A helical minibinder against a Diabrotica C-type lectin domain-containing protein

We start with an 84-residue minibinder whose four helices lie against a mostly helical surface of its target, a C-type lectin domain-containing protein from Diabrotica.

The target sequence: MLCQLNNMTNKISVILFFFVLIWKENAVEGNVSNFPTITLVQNTKPSIPNLITFGNSVYYIGHTFQGCWLEAMLHCKSLNMDLVSIETREENDFLYHKMKEYFGNGPEYWFWTSGTKLQNRWVWMGKGRPVNYYNWYPRQPDNAGNKENCIEVRYNWQAGIRWNDRNEHDSGLHALCEAEILKPVAEIVNIGCNSTNSIPIL

The starting design: SNEELKKAVKETVEVLAGMSDEEQEKVLRAMAREALKRTGDEVVKKLSKVYVAAKEEFRGDPKMMKDFMSILQNFFRILMEEMQ

Predicted complex (target, then binder):
Amino acid sequence: MLCQLNNMTNKISVILFFFVLIWKENAVEGNVSNFPTITLVQNTKPSIPNLITFGNSVYYIGHTFQGCWLEAMLHCKSLNMDLVSIETREENDFLYHKMKEYFGNGPEYWFWTSGTKLQNRWVWMGKGRPVNYYNWYPRQPDNAGNKENCIEVRYNWQAGIRWNDRNEHDSGLHALCEAEILKPVAEIVNIGCNSTNSIPIL
Amino acid sequence: SNEELKKAVKETVEVLAGMSDEEQEKVLRAMAREALKRTGDEVVKKLSKVYVAAKEEFRGDPKMMKDFMSILQNFFRILMEEMQ
């Protein structure tokens, strides 16, 4: 009986410690030093040729990544990006053009997007907005009554970029990431923020 | 610290993977409710740090990585349920 109580206490303590460690709030003392970051647009080494821009967004073709939807979402987030949200035909056509430059007439490639079904509605999780533009493959999304809750896009060099609903636990898809371009200017007077010598520009 | 996070991730996965499915679901739902006191972006950013730490800690340990991914998928599913 005491051993069982100690085991229960140990399990609870581990989980509570993990909880505290994860959700411990540090450095949110209103210093707002999230200026001036260009980390989302910082050019990594010039050896990443799949970093592309359109409008106010930068995109990363995560062709070396493969995983399930959740892994892809967290992969993009680890780069300070989100899974892509394809909100217009112009954006879809741009991405097709850039993928064709990158992949050529190669095989078909499959990429996760931020598209997720919530309460029978499609939402771009990366933007927090409903999906209003659709570019499904014919007969897609198929009768979901099953467990296809995420949007994948397929690059096909002849057909372009078309969408399919997919089981979010299926592994082996690539990640297509997007981030909003923040001006390299964070003309910010860092009043009360003494931890950085950031230069406000513009 | 990063080493502290890796250790916590390993211990948490061991504990959760050792639970029955019902006990795990109950614990993960409590964790999800606590996480939802933050914005969705904050939650996902924290999850990505946990994911990176897990990939580093469980490199060369496919069983632990599989257990972690199963737990992470369950947590995210429950998180989405609690948001609705």

The binder's first two helices cover a hydrophobic stretch of the target running from Val14 to Trp23. Helix 3 reaches from that stretch to a second patch, around the target's Met73, Leu74 and Lys77, and helix 4 continues over the target's Trp69 and Leu70. Each mutant is compared with the incumbent, the best design so far. All structures and changes in binding are computed predictions, and none has been confirmed by measurement.

We begin with V9T, in helix 1, which ranks far worse than the start. The binder's Val9 only grazes the target's Phe18, yet with threonine there is no reliable bound pose. The replacement trades a methyl group for a hydroxyl, and so faint a contact does not explain so large a loss.

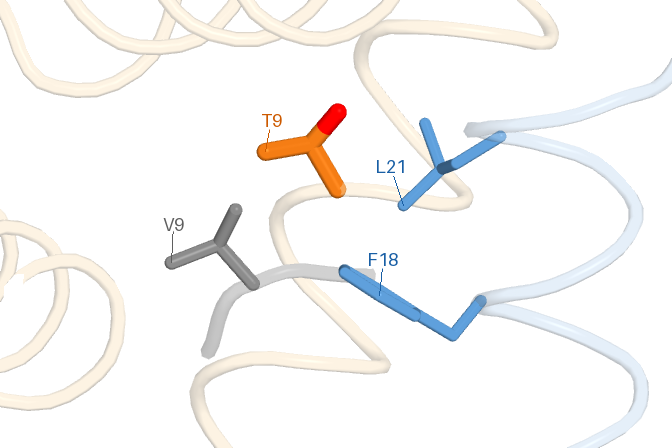
V9T beside the target's Phe18 and Leu21, with the old side chain gray, the new one orange and target residues blue. Each close-up shows one of several predicted models, with close polar atoms joined by dashes; some don't hold up in repeat predictions, and the text doesn't count them.

V43F, in helix 3, is predicted to bind much more weakly. The binder's Val43 rests against the target's Trp23, and the mutant cannot be placed with confidence. Two aromatic rings can pair well, but there may be too little room here.

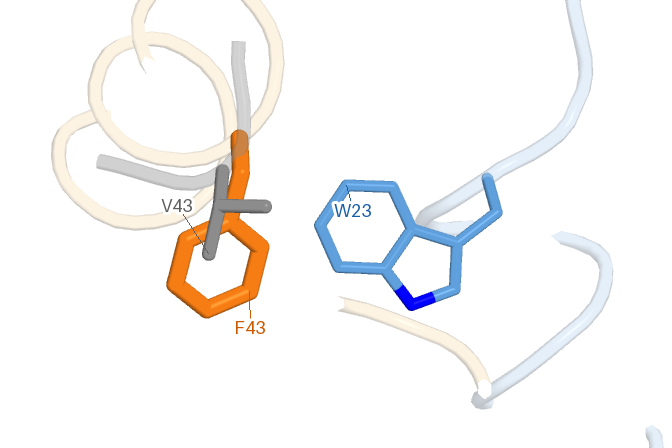
V43F laid onto the earlier design's pose, with the target's Trp23.

E11S, in helix 1, is predicted to be strongly deleterious. The binder's Glu11 just brushes the target's Val14, and with serine the docking becomes uncertain. The contacts give no clear reason, though serine's low helix propensity could contribute.

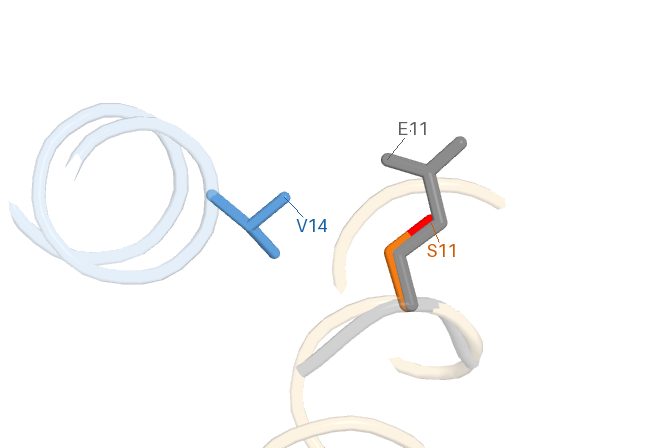
E11S laid onto the earlier design's pose, near the target's Val14.

S48A, in helix 3, is predicted to bind much more tightly. The binder's Ser48 lies against the target's Leu74 and Lys77; alanine keeps both and adds the target's Ser78. Alanine probably helps by favoring the helix and by removing a hydroxyl from a snug, largely nonpolar spot. This mutant becomes the incumbent.

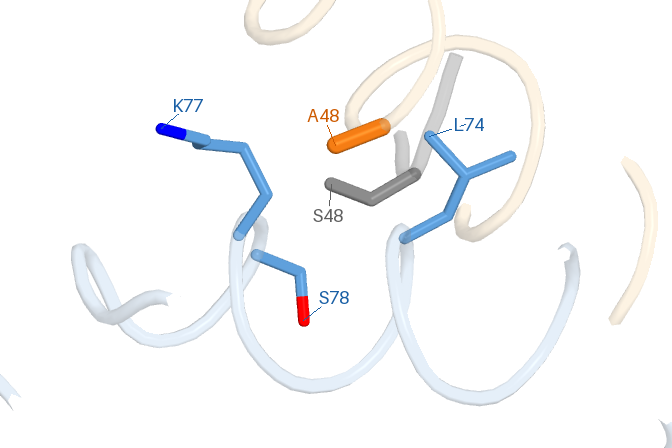
S48A with the target's Leu74, Lys77 and Ser78.

V44L, one turn earlier, ranks better. Valine and leucine both touch the target's Met73 and Lys77, so the partners are unchanged. The longer leucine may fill the space between them more fully, and it also suits a helix better. We carry it forward, making the incumbent V44L+S48A.

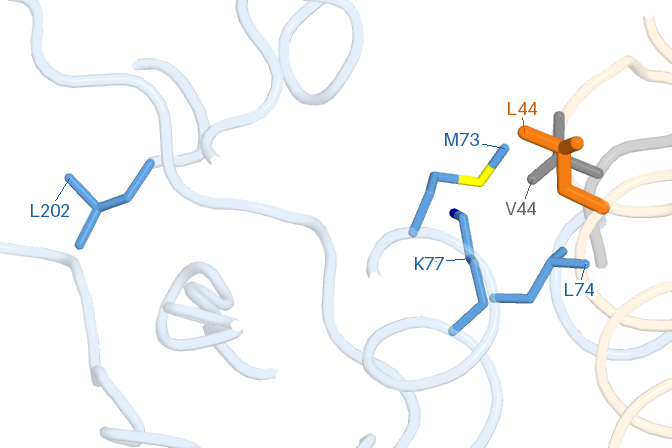
V44L with the target's Met73, Leu74, Lys77 and Leu202.

L5R, in helix 1, is predicted to be neutral. Leucine's hydrophobic contact with the target's Leu21 gives way to a salt bridge with its Glu25. Elsewhere, the binder's Ala8 and Met19 pick up the target's Ile22 and Lys11, respectively. It looks like an even trade, and we keep leucine.

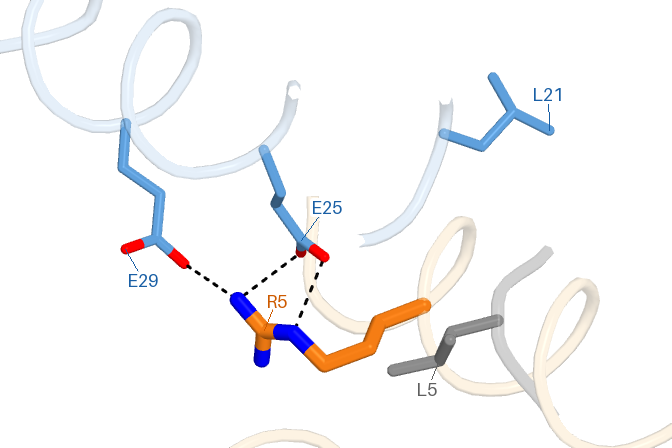
L5R with the target's Leu21, Glu25 and Glu29.

E11Y ranks about level with the incumbent. Neither side chain holds a steady contact with the target. The pose shifts, parting the binder's Leu5 from the target's Leu21 and the binder's Ala35 from the target's Trp23. Glutamate thus seems dispensable in this background, but tyrosine is not adopted.

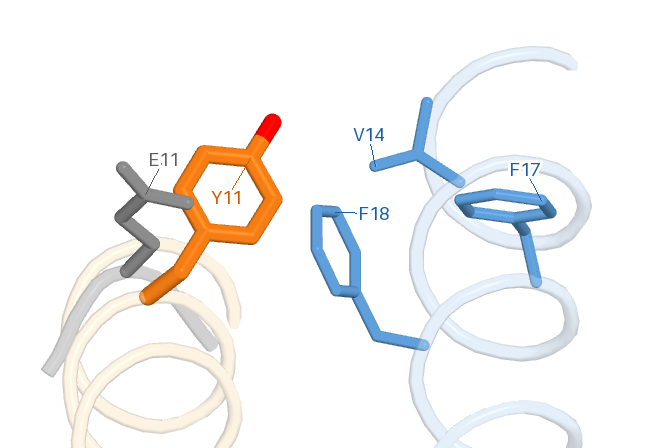
E11Y with the target's Val14, Phe17 and Phe18.

R38M, in the loop after helix 2, is predicted to bind about equally well. Both side chains lean on the target's Trp23, suggesting that this contact uses arginine's hydrocarbon stem more than its charge. The binder's Met19 also gains the target's Lys11, but the incumbent stays.

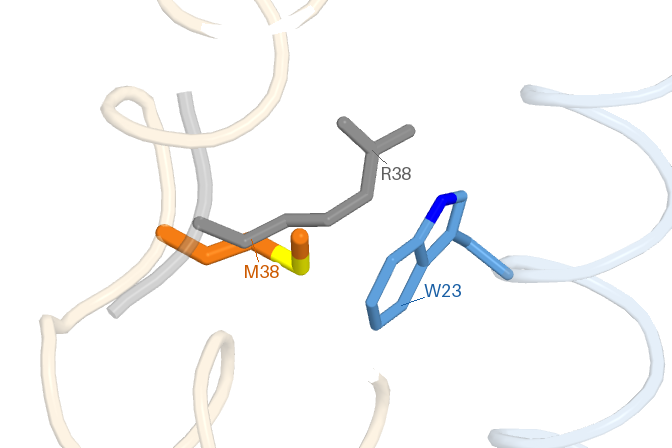
R38M beside the target's Trp23.

F75Y, in helix 4, is predicted to be neutral. Neither ring engages the target steadily, so the added hydroxyl has no evident partner there. The binder's Met31 gains a contact with the target's Ile15, without apparent benefit, and we retain phenylalanine.

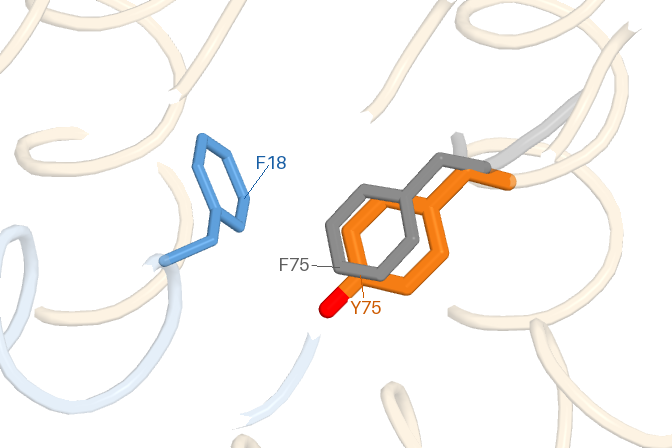
F75Y with the target's Phe18.

L44D is far inferior by the score. Leucine sits against the target's Met73 and Lys77, whereas the aspartate mutant finds no convincing pose. A nearby lysine might seem to invite an acid, but this position probably needs to cover the methionine and the nonpolar part of the lysine.

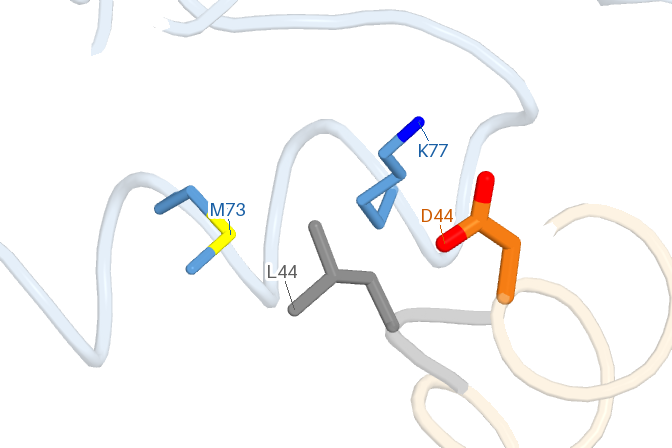
L44D laid onto the earlier design's pose, with the target's Met73 and Lys77.

V15Y, in helix 1, ranks about the same as the incumbent. Valine touches the target's Val14, while tyrosine has no lasting partner. The binder shifts, and its Leu5 leaves the target's Leu21. This helix appears to tolerate some rearrangement, though we do not keep the replacement.

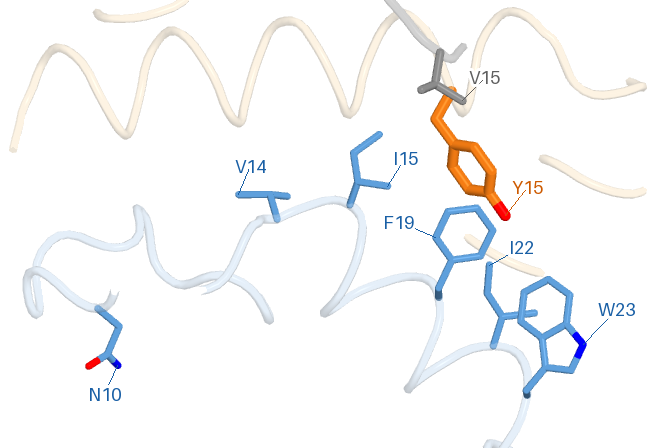
V15Y with the target's Asn10, Val14, Ile15, Phe19, Ile22 and Trp23.

A48F is predicted to bind far worse. Alanine nestles among the target's Leu74, Lys77 and Ser78, and with phenylalanine no dependable pose emerges. Being nonpolar is evidently not enough, and the ring is probably too big to let the helices meet.

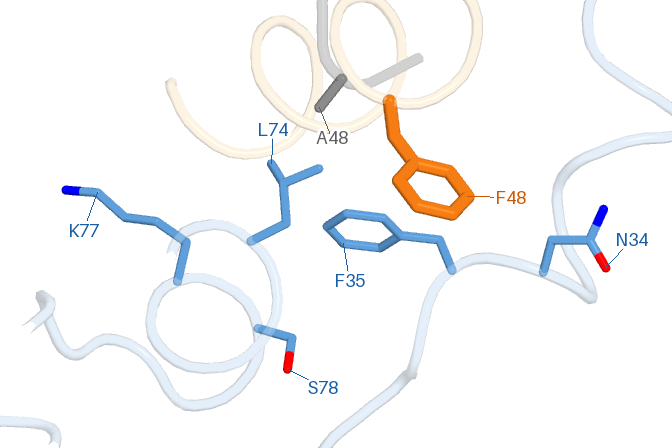
A48F with the target's Asn34, Phe35, Leu74, Lys77 and Ser78.

D41T, near the start of helix 3, ranks far worse. The binder's Asp41 forms a salt bridge with the target's Lys77, which uncharged threonine cannot make, and the mutant's placement is uncertain. The charge pair likely helps anchor the helix, although aspartate may also stabilize its first turn.

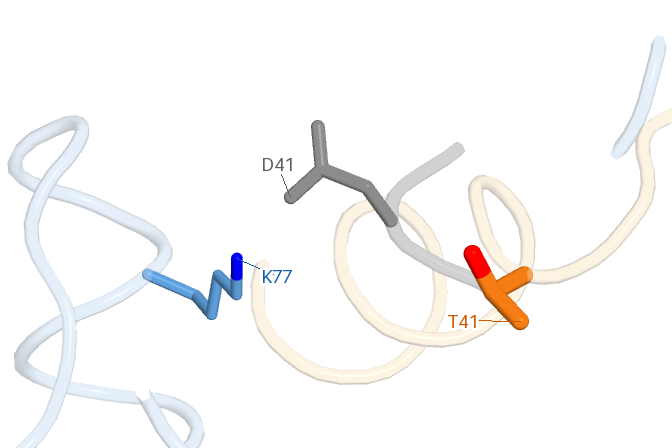
D41T laid onto the earlier design's pose, with the target's Lys77.

V43W is predicted to be strongly deleterious. Tryptophan still meets the target's Trp23, as valine does, but the binder moves to a different pose. Together with V43F, this suggests that a bulky ring here disturbs the wider fit.

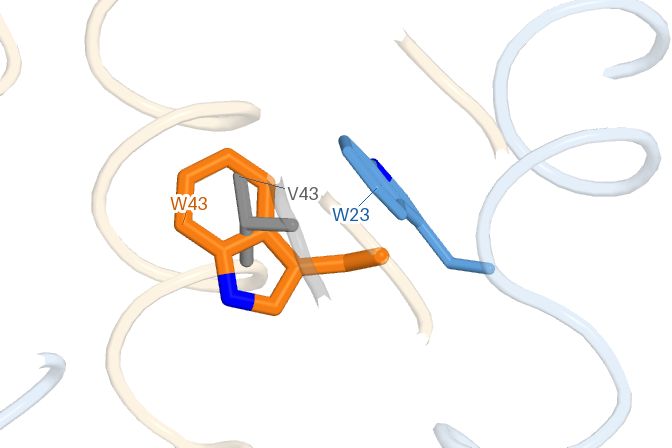
V43W beside the target's Trp23, with the old binder laid onto the new pose.

G40L, at the start of helix 3, is predicted to be beneficial. Neither residue makes steady contact with the target, and the binder's Ala35 loses the target's Trp23, so the contacts do not explain the gain. Replacing a flexible glycine may steady the binder's own structure. The incumbent is now G40L+V44L+S48A.

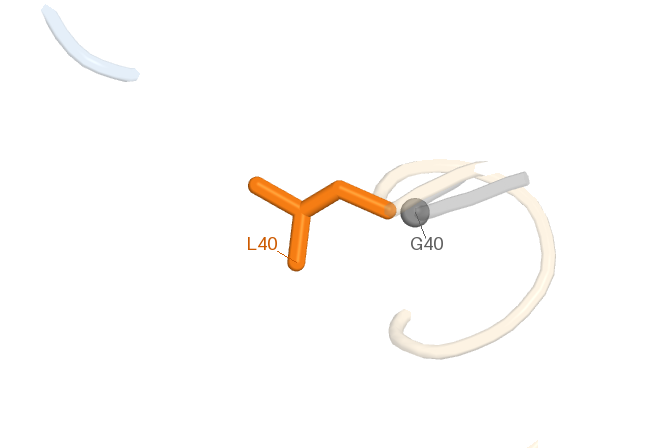
G40L, with no target residue close enough to be drawn.

V9T, made this time on the new incumbent, is predicted to be neutral. Valine and threonine both merely skim the target's Phe18, and we keep valine. The same replacement ranks far worse in the starting design, so its effect depends on the background. Perhaps a better-seated binder absorbs a small disturbance more easily.

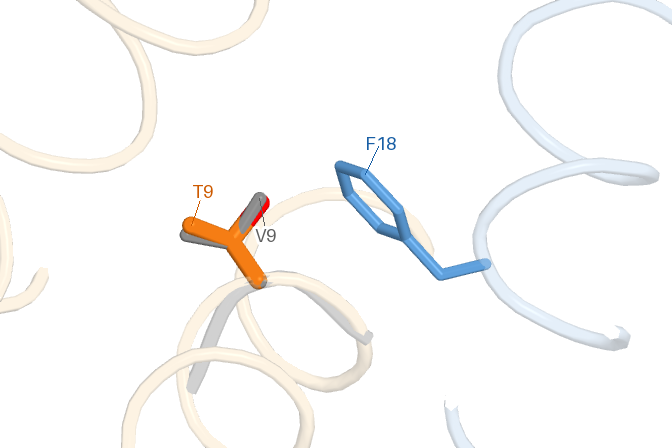
V9T beside the target's Phe18.

A48D is predicted to bind much more weakly. In place of alanine's close fit with the target's Leu74, Lys77 and Ser78, we get no trustworthy pose. Aspartate presumably brings both extra bulk and a charge that is costly to bury.

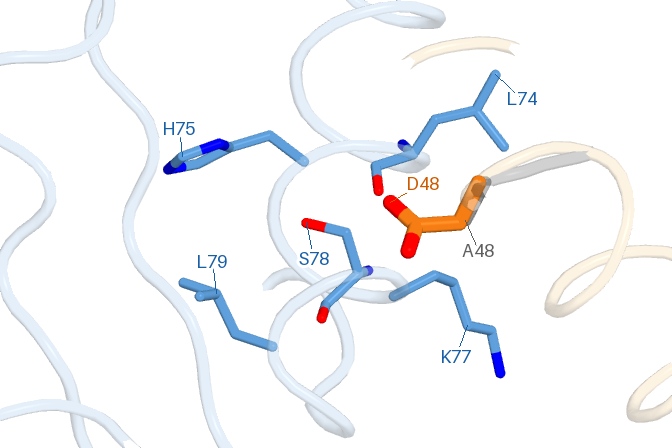
A48D laid onto the earlier design's pose, with the target's Leu74, His75, Lys77, Ser78 and Leu79.

The best design overall is therefore G40L+V44L+S48A. It ranks far better than the start, its interface is predicted with confidence, and all its replacements lie in helix 3.

The final sequence: SNEELKKAVKETVEVLAGMSDEEQEKVLRAMAREALKRTLDEVLKKLAKVYVAAKEEFRGDPKMMKDFMSILQNFFRILMEEMQ

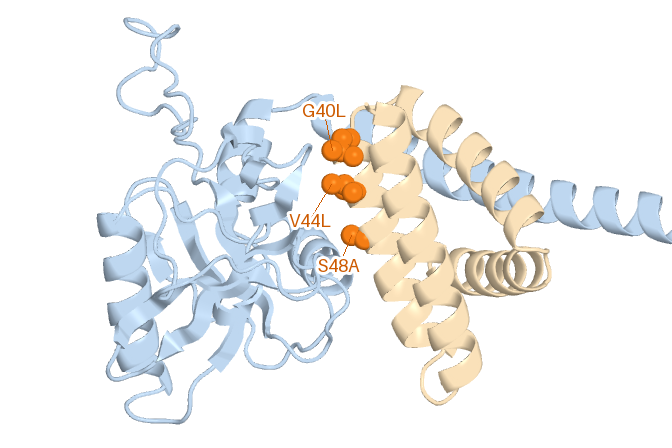
The whole final complex, with the target pale blue, the binder pale orange and the side chains that differ from the start as orange spheres.

So what does this target want from a binder? The predictions favor a helix fitted closely against the target's Met73, Leu74, Lys77 and Ser78. On the binder, that means a small nonpolar side chain at 48, a larger aliphatic one such as leucine at 44, and aspartate at 41 to pair with the target's Lys77. They also favor leucine over glycine at 40, and compact valine over an aromatic at 43, though neither position has a steady target contact in the final model.

Around that helix, the binder's Ala8, Thr12, Met31 and Val50 cover the target's Phe17 to Phe19, and the binder's Leu72 and Phe76 cover the patch around the target's Leu70. The binder's Lys46 and Tyr51 form hydrogen bonds with the target's Ile22 backbone and Glu71, respectively. No mutant tests these positions, so their roles rest on the modelled structure alone.

Binder positions 5, 15, 38 and 75 accept the replacements tried without gain, while results at 9 and 11 warn that tolerance in one design may not carry over to another. The predictions argue most firmly against aspartate at 44 or 48, large rings at 43 or 48, and giving up the aspartate at 41.